User: The target is the PucR family transcriptional regulator ligand-binding domain-containing protein from Kineococcus.

Target sequence: MVTVADLLAVDGLALRALGGPTGTALRWVATSELDDPTPFLEGGELLLTTGLRVAGATAPGGGDWPGWVAGLARAGVAAVGFGVGLGHREVPAGLVAAGHELGVGVLEVPPPTPFIAISRAVADLLQRGEQAADTAALQTVRELTREAGGAAAAPRVLRRLAAAVGGVAWLL

Starting minibinder: MSKKKTYYVKVEVYDPESGSRNEFIFEASGISDEEELLDRIADKIDEIEEDYGFGENVKVFVEEKDED

In silico complex, binder last:
């Protein structure tokens, strides 16, 4: 089991735990600048973000960090890795307090630490855990989902995407 | 000509060696047709693959944003 604390112990990342629990299990890394990424979250994520698009984040009195974190907690997010230096000079105090109150870890990602370095560190930790635990690989099952007023992608579009990436594509 | 639309997109990159998954959740706005949407998603996937190198195990999920 890989935890937030295990990631904090990795040399060279310079991550700082500012609030919330660090014993929570990490399963995967999600990167998003959306103000509400939770419809796509499945639980156990380290969410990497710079917080630029969180509603009201730059307004007087700060953003609605309790509401934002409450959504992440409901989605089962283990921790937020908050990148400073692009829009926010420091992790907002409201976010730190909300992480503590709602049980979501809050980590500062300093400017020299690219998100890919964090993603690679998590992958390395998970691989070491796999070797120790002999855990079966997880497979993601996707259902085709259509929202109200949604678009349909033709099979042609999905085939072109799969060819471009050398992989598999699913339509939602 | 249809109206321009916004889509929410998730790209999952899965590494079977470590069992890890990296998710990238973004918005594609100003889209007028399916080919434009494909191009925007393909460009993003190329960017991800240059950084992460998981070219064989990519899943894409698309939802149209509600206009309300």
């Amino acid at each position: 089991m890989v935890t937030v604390a295990d990631l904090l112990a990795v040399d060279g990342l310079a991550l700082r735990a500012l609030g919330g629990p660090t014993g929570t299990a990490l399963r995967w890394v999600a990167t998003s600048e959306l103000d509400d990424p939770t419809p796509f979250l499945e639980g156990g994520e380290l969410l990497l973000t710079t917080g630029l698009r969180v509603a009201g984040a730059t307004a007087p009195g700060g953003g609605d960090w309790p509401g934002w974190v409450a959504g992440l907690a409901r989605a089962g997010v283990a921790a937020v890795g908050f990148g400073v230096g692009l829009g926010h000079r420091e992790v907002p105090a409201g976010l730190v307090a909300a992480g503590h109150e709602l049980g979501v870890g809050v980590l500062e990602v300093p400017p020299p630490t690219p998100f890919i370095a964090i993603s690679r560190a998590v992958a390395d930790l998970l691989q070491r855990g796999e070797q120790a635990a002999d855990t079966a690989a997880l497979q993601t099952v996707r259902e085709l989902t259509r929202e109200a007023g949604g678009a349909a992608a033709a099979p042609r579009v999905l085939r072109r995407l799969a060819a471009a990436v050398g992989g598999v594509a699913w339509l939602l | 000509m249809s109206k321009k639309k916004t889509y929410y997109v998730k790209v999952e990159v899965y590494d079977p060696e470590s069992g890890s998954r990296n998710e990238f959740i973004f918005e594609a706005s100003g889209i007028s047709d399916e080919e434009e949407l494909l191009d925007r998603i393909a460009d993003k996937i190329d960017e991800i693959e240059e950084d992460y190198g998981f070219g064989e195990n990519v899943k894409v999920f698309v939802e149209e944003k509600d206009e309300d």

Reply: All structures and binding effects here are computed, not measured.

User: Rate R21->W + E35->L as a change to the binder. R21 lies against target W28, pairs backbones with V29 and forms a salt bridge with E42; E35 grazes target R160.

Reply: Very harmful, most likely: no reliable pose is predicted. Tryptophan cannot keep the salt bridge, a plausible cause, though E35->L may contribute.

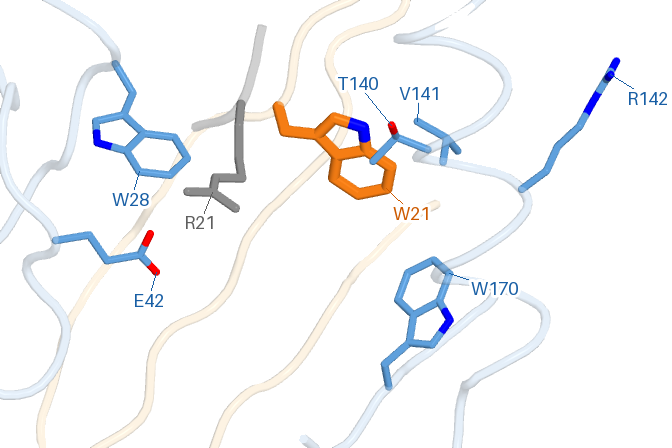
R21->W near target W28 and E42, with the old side chain gray, the new one orange and target residues blue. Each close-up shows one of several predicted models, with close polar atoms joined by dashes; the discussion ignores those that don't recur across predictions.

User: Evaluate N22->D + L38->M. N22 hydrogen-bonds to target S119, and helix residue L38 rests on target V157, R160 and L161.

Reply: Predicted affinity hardly changes. D22 keeps the hydrogen bond and M38 moves to target L158, while binder I41 loses target L161. This greasy patch seems to accept either hydrophobic side chain.

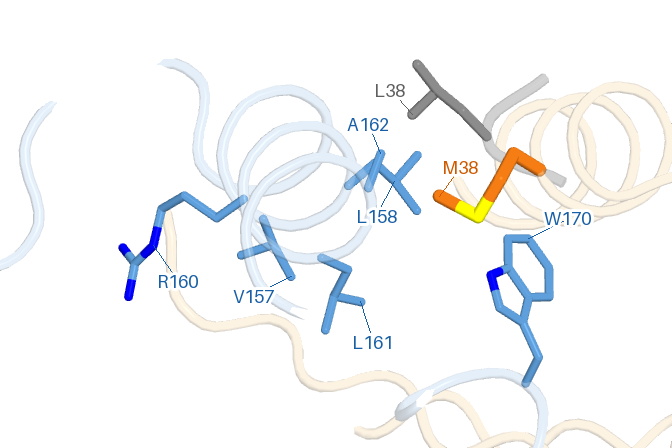
L38->M beside target V157, L158, R160 and L161.

User: Could S18->T + Y52->F boost binding? Loop residue S18 touches target A123 and Q127; Y52 leans on target I116 and S119, hydrogen-bonding to the latter.

Reply: No, binding is expected to fall, and the modelled placement is uncertain. Phenylalanine lacks the hydrogen-bonding hydroxyl and threonine may crowd the loop, but their effects cannot be separated.

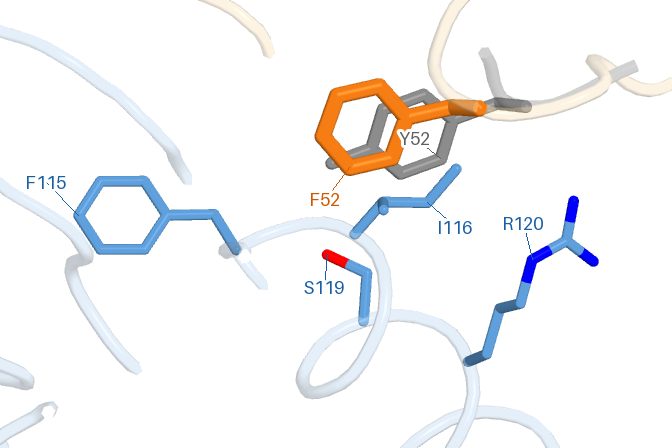
Y52->F laid onto the earlier pose, near target I116 and S119.

User: Does F26->P + K59->D bind less well than the running best? Both sit in strands, F26 skimming target L34 and K59 lying on target W170.

Reply: Yes, far less well by prediction, with no convincing pose. Proline lacks the backbone NH that strands pair through, and aspartate is too short to cover tryptophan as lysine does. Either could be responsible.

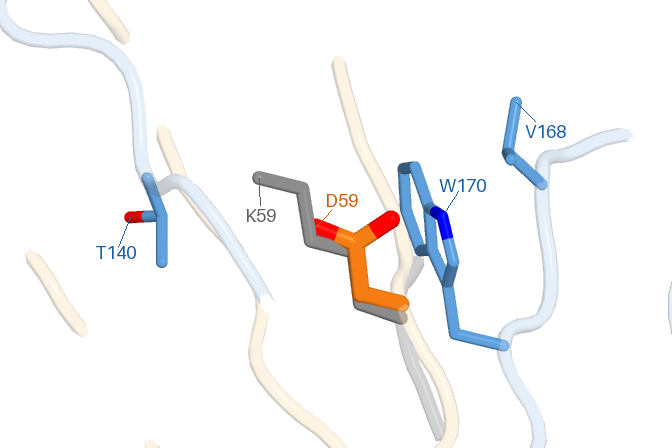
K59->D laid onto the earlier pose, near target V168 and W170.

User: Does binding survive K10->R + E17->D intact? K10 lies on target F40, hydrogen-bonds to its backbone and forms a salt bridge with E42. E17 brushes target Q127.

Reply: No, it is predicted to weaken, leaving the pose unresolved. Arginine keeps the charge, but its broader tip may fit poorly where lysine's sits well. The shortened loop residue could also matter.

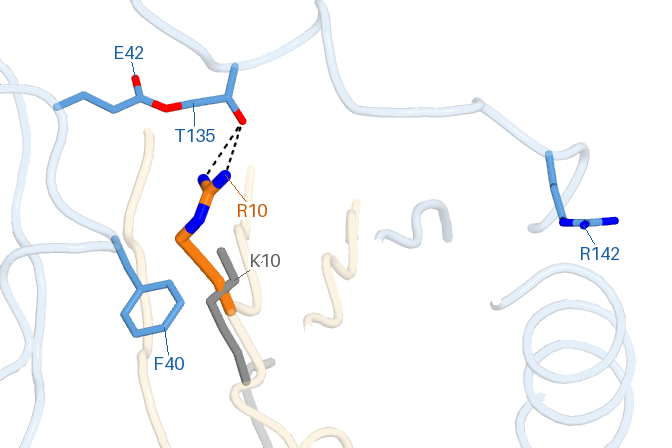
K10->R beside target F40 and E42.

User: Does Y8->F + E27->I improve binding? Y8 covers target L34 and F40, and E27 forms a salt bridge with target R53.

Reply: No, predicted binding is much worse, with no dependable arrangement. Y8 has no hydrogen bond across the interface to lose, so removing the charge opposite R53 is the likelier cause.

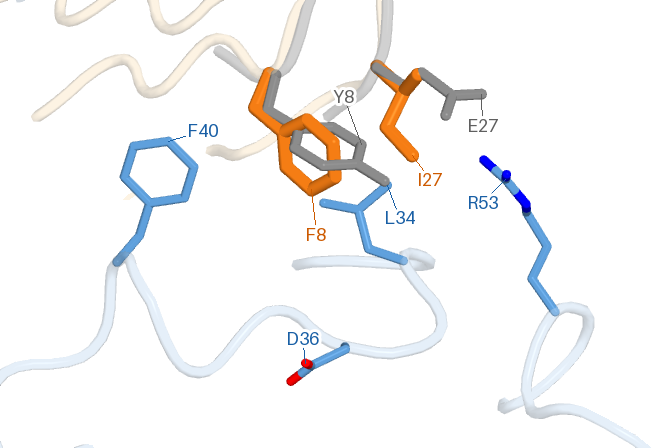
Y8->F + E27->I laid onto the earlier pose, near target L34, F40 and R53.

User: Rate K10->L + F61->Y. K10 engages target F40 and E42, while F61 rests on target L172.

Reply: Harmful, most likely, and no clear pose emerges from the prediction. Leucine can supply neither lysine's hydrogen bond nor its salt bridge, which may matter more than the hydroxyl added at 61.

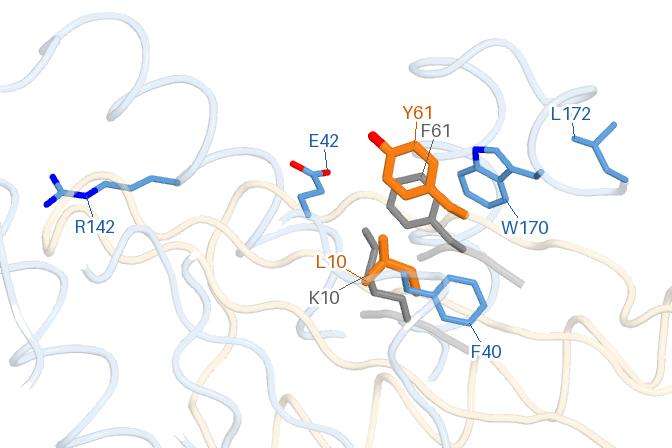
K10->L + F61->Y near target F40, E42 and L172.

User: Evaluate V9->N + K10->R. V9 only grazes target F40, which K10 contacts along with E42.

Reply: Predicted affinity drops sharply, with no trustworthy pose. The drop exceeds that of the other arginine design, perhaps because polar asparagine also unsettles the binder's strand.

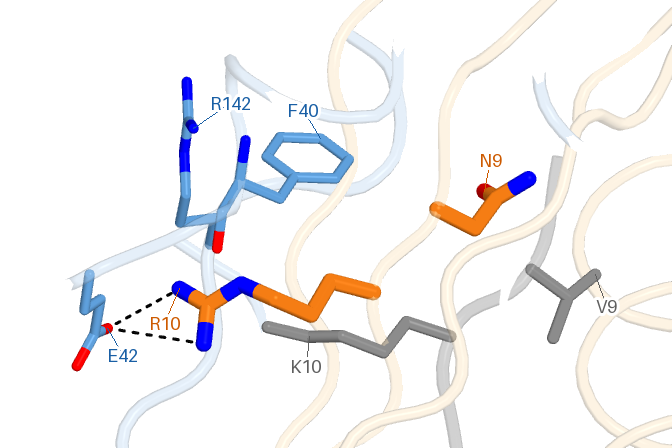
V9->N + K10->R near target F40 and E42.

User: Could F24->L + V58->F boost binding? F24 touches target T31, and V58 pairs backbones with target V168.

Reply: No, it is predicted to reduce binding. L24 still meets T31, but F58 has no lasting target contact. The pose moves, costing binder I25, Y52 and F61 a contact each. A bulky ring at 58 may disrupt the strand pairing.

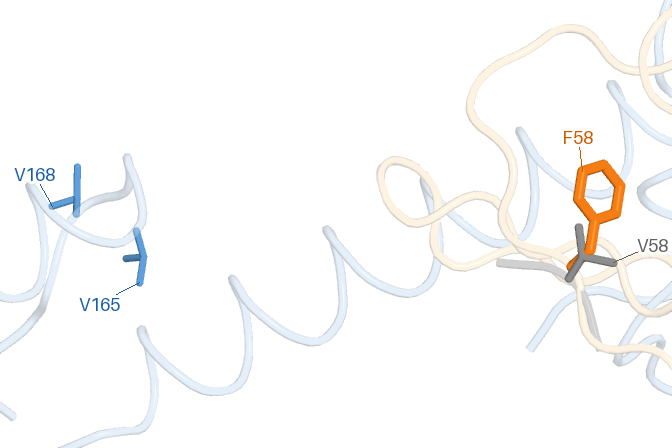
V58->F near target V165 and V168.

User: Does V9->F + F61->Y bind less well than the running best? V9 is at the fringe of target F40, and F61 sits on target L172.

Reply: No, about as well in the prediction. The pose shifts, with F9 skimming F40 and Y61 skimming F40 and A169. Tyrosine's tolerance here points toward K10->L as the trouble in their shared design.

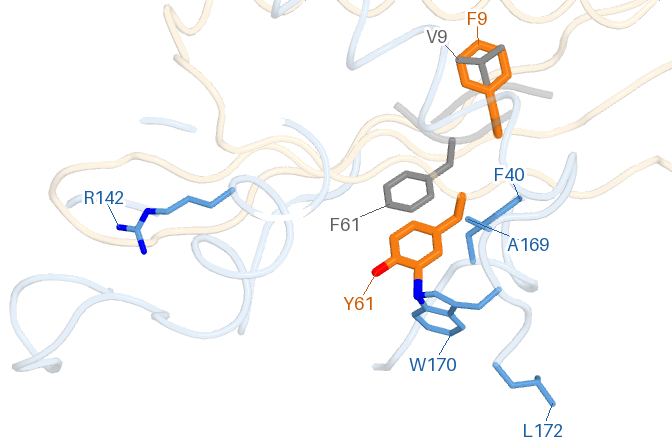
V9->F + F61->Y near target F40, A169 and L172.

User: Does binding survive Y8->D + E63->L intact? Y8 lies over target L34 and F40; E63 lightly touches target F40, T145 and L172.

Reply: Yes, and it is predicted to improve, making this the running best. D8 still meets L34 and F40, L63 settles on target P39, and binder F61 gains F40. The shifted pose loses hydrogen bonds from binder R21, D51 and Y52. Leucine plausibly suits the nonpolar P39 and F40 surface better than glutamate, though neither replacement is isolated.

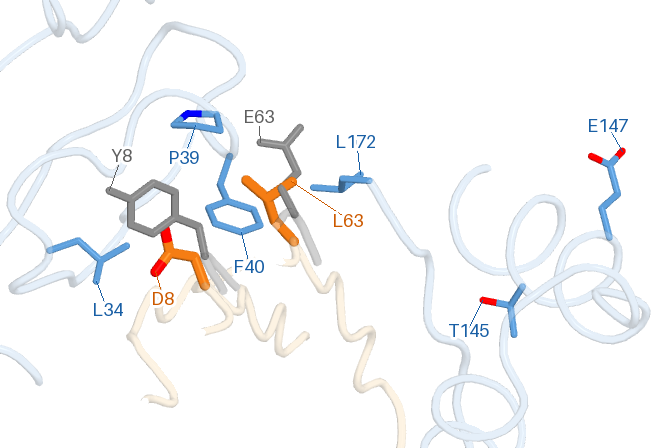
Y8->D + E63->L near target L34, P39 and F40.

User: On that design, does E23->D + F24->H improve binding? E23 pairs backbones with target V29 and T31 and touches A30, close to acidic E42 and E45. F24 contacts target T31.

Reply: Yes, by prediction, and it becomes the running best. In an adjusted pose, D23 keeps the pairing and adds a hydrogen bond to target W28, while H24 only brushes T31. The shorter acid no longer sits near the target glutamates, which may ease repulsion, though H24 could contribute.

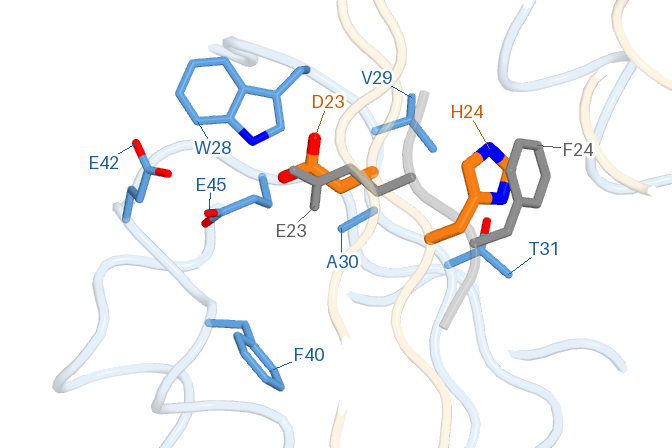
E23->D + F24->H near target W28, T31, E42 and E45.

User: Rate F26->Y + E56->S. F26 has slight contact with target L34, as loop residue E56 does with target V165.

Reply: Neutral, most likely. The modelled pose shifts, Y26 still grazes L34 and S56 makes no consistent contact. Both seem peripheral to the interface.

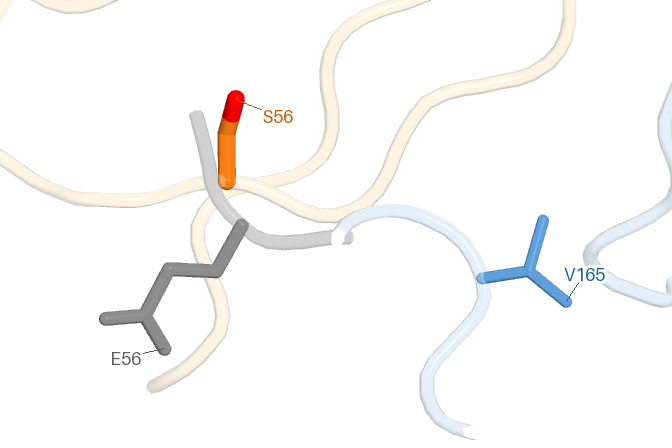
E56->S near target V165.

User: Evaluate D51->E + Y52->F. D51 now skims target I116 and R120, and Y52 lies against target I116 and S119.

Reply: There is no discernible effect on predicted affinity. E51 reaches I116 and forms a backbone hydrogen bond with R120, while F52 keeps tyrosine's contacts. The hydroxyl's bond to S119 is already absent in the running best, so removing the group probably costs little.

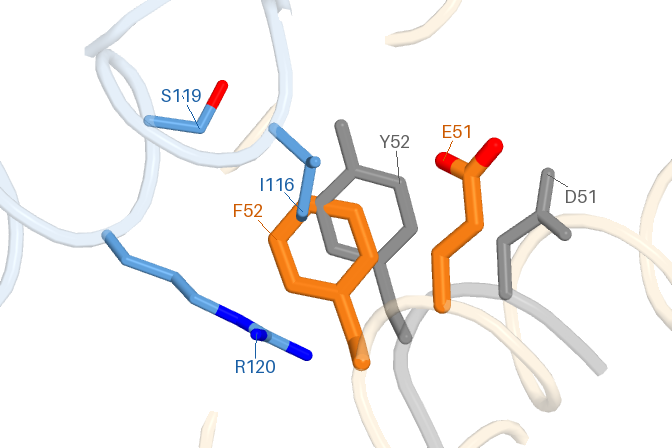
D51->E + Y52->F beside target I116, S119 and R120.

User: Could I25->F + Y52->W boost binding? I25 pairs backbones with target T31 and touches S32, L34 and F40; Y52 meets target I116 and S119.

Reply: Yes, it is expected to, and this becomes the running best. F25 additionally reaches target A30, P37 and L41 and pairs backbones with E33, while W52 extends to target R120. As the pose shifts, binder K44 gains a salt bridge with target E33, though binder F61 leaves F40. The larger rings probably fill both hydrophobic sites better, with their shares unknown.

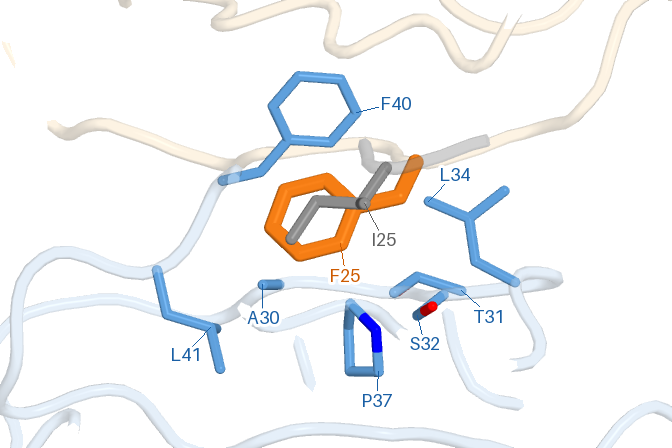
I25->F among target A30, L34, P37, F40 and L41.

User: Does E27->D + I45->Q bind less well than the running best? E27 forms a salt bridge with target R53, and I45 rests on target V165.

Reply: No, it is predicted to bind about as well, so the running best stays. D27 keeps the bridge, suggesting charge matters more than length. Q45 loses V165 and binder L38 loses target R160; the contacts do not explain why this costs so little.

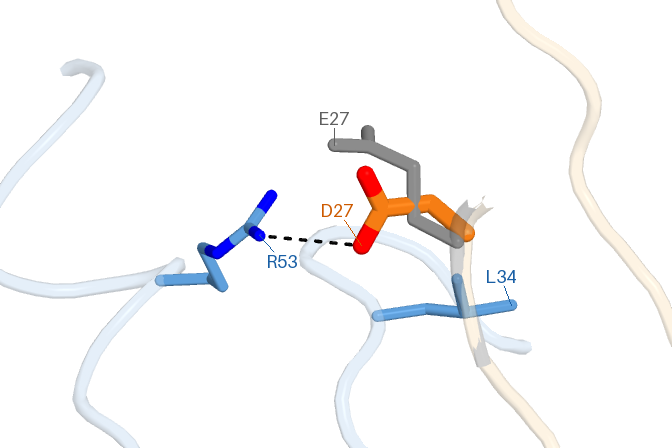
E27->D near target L34 and R53.

User: Which design is best overall, and what does this target want?

Reply: The best carries Y8->D + E63->L, E23->D + F24->H and I25->F + Y52->W. It has a confidently modelled interface and is predicted to bind far better than the start.

Final sequence: MSKKKTYDVKVEVYDPESGSRNDHFFEASGISDEEELLDRIADKIDEIEEDWGFGENVKVFVLEKDED

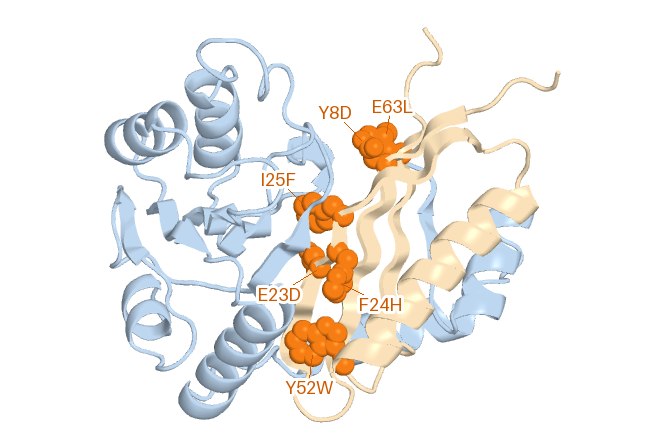
The final complex, target pale blue and binder pale orange, with side chains that differ from the start as orange spheres.

The predictions favor backbone pairing in two places: binder 23 and 25 with target V29 to E33, and binder 60 and 62 with target V168 to L172. They favor large aromatics at binder 25, against target L34, P37 and F40, and at 52, against target I116 to R120. Leucine at 63 suits target P39 and F40.

Among charged positions, they favor lysine at 10 and arginine at 21 facing target E42, a short acid at 23 by target W28, and either acid at 27 facing target R53.

They argue against removing those salt bridges, swapping K10 for arginine, placing proline or asparagine at strand positions 26 and 9 respectively, adding bulk at 58 or putting aspartate at 59. Since every replacement comes paired with another, each single-position preference remains an inference.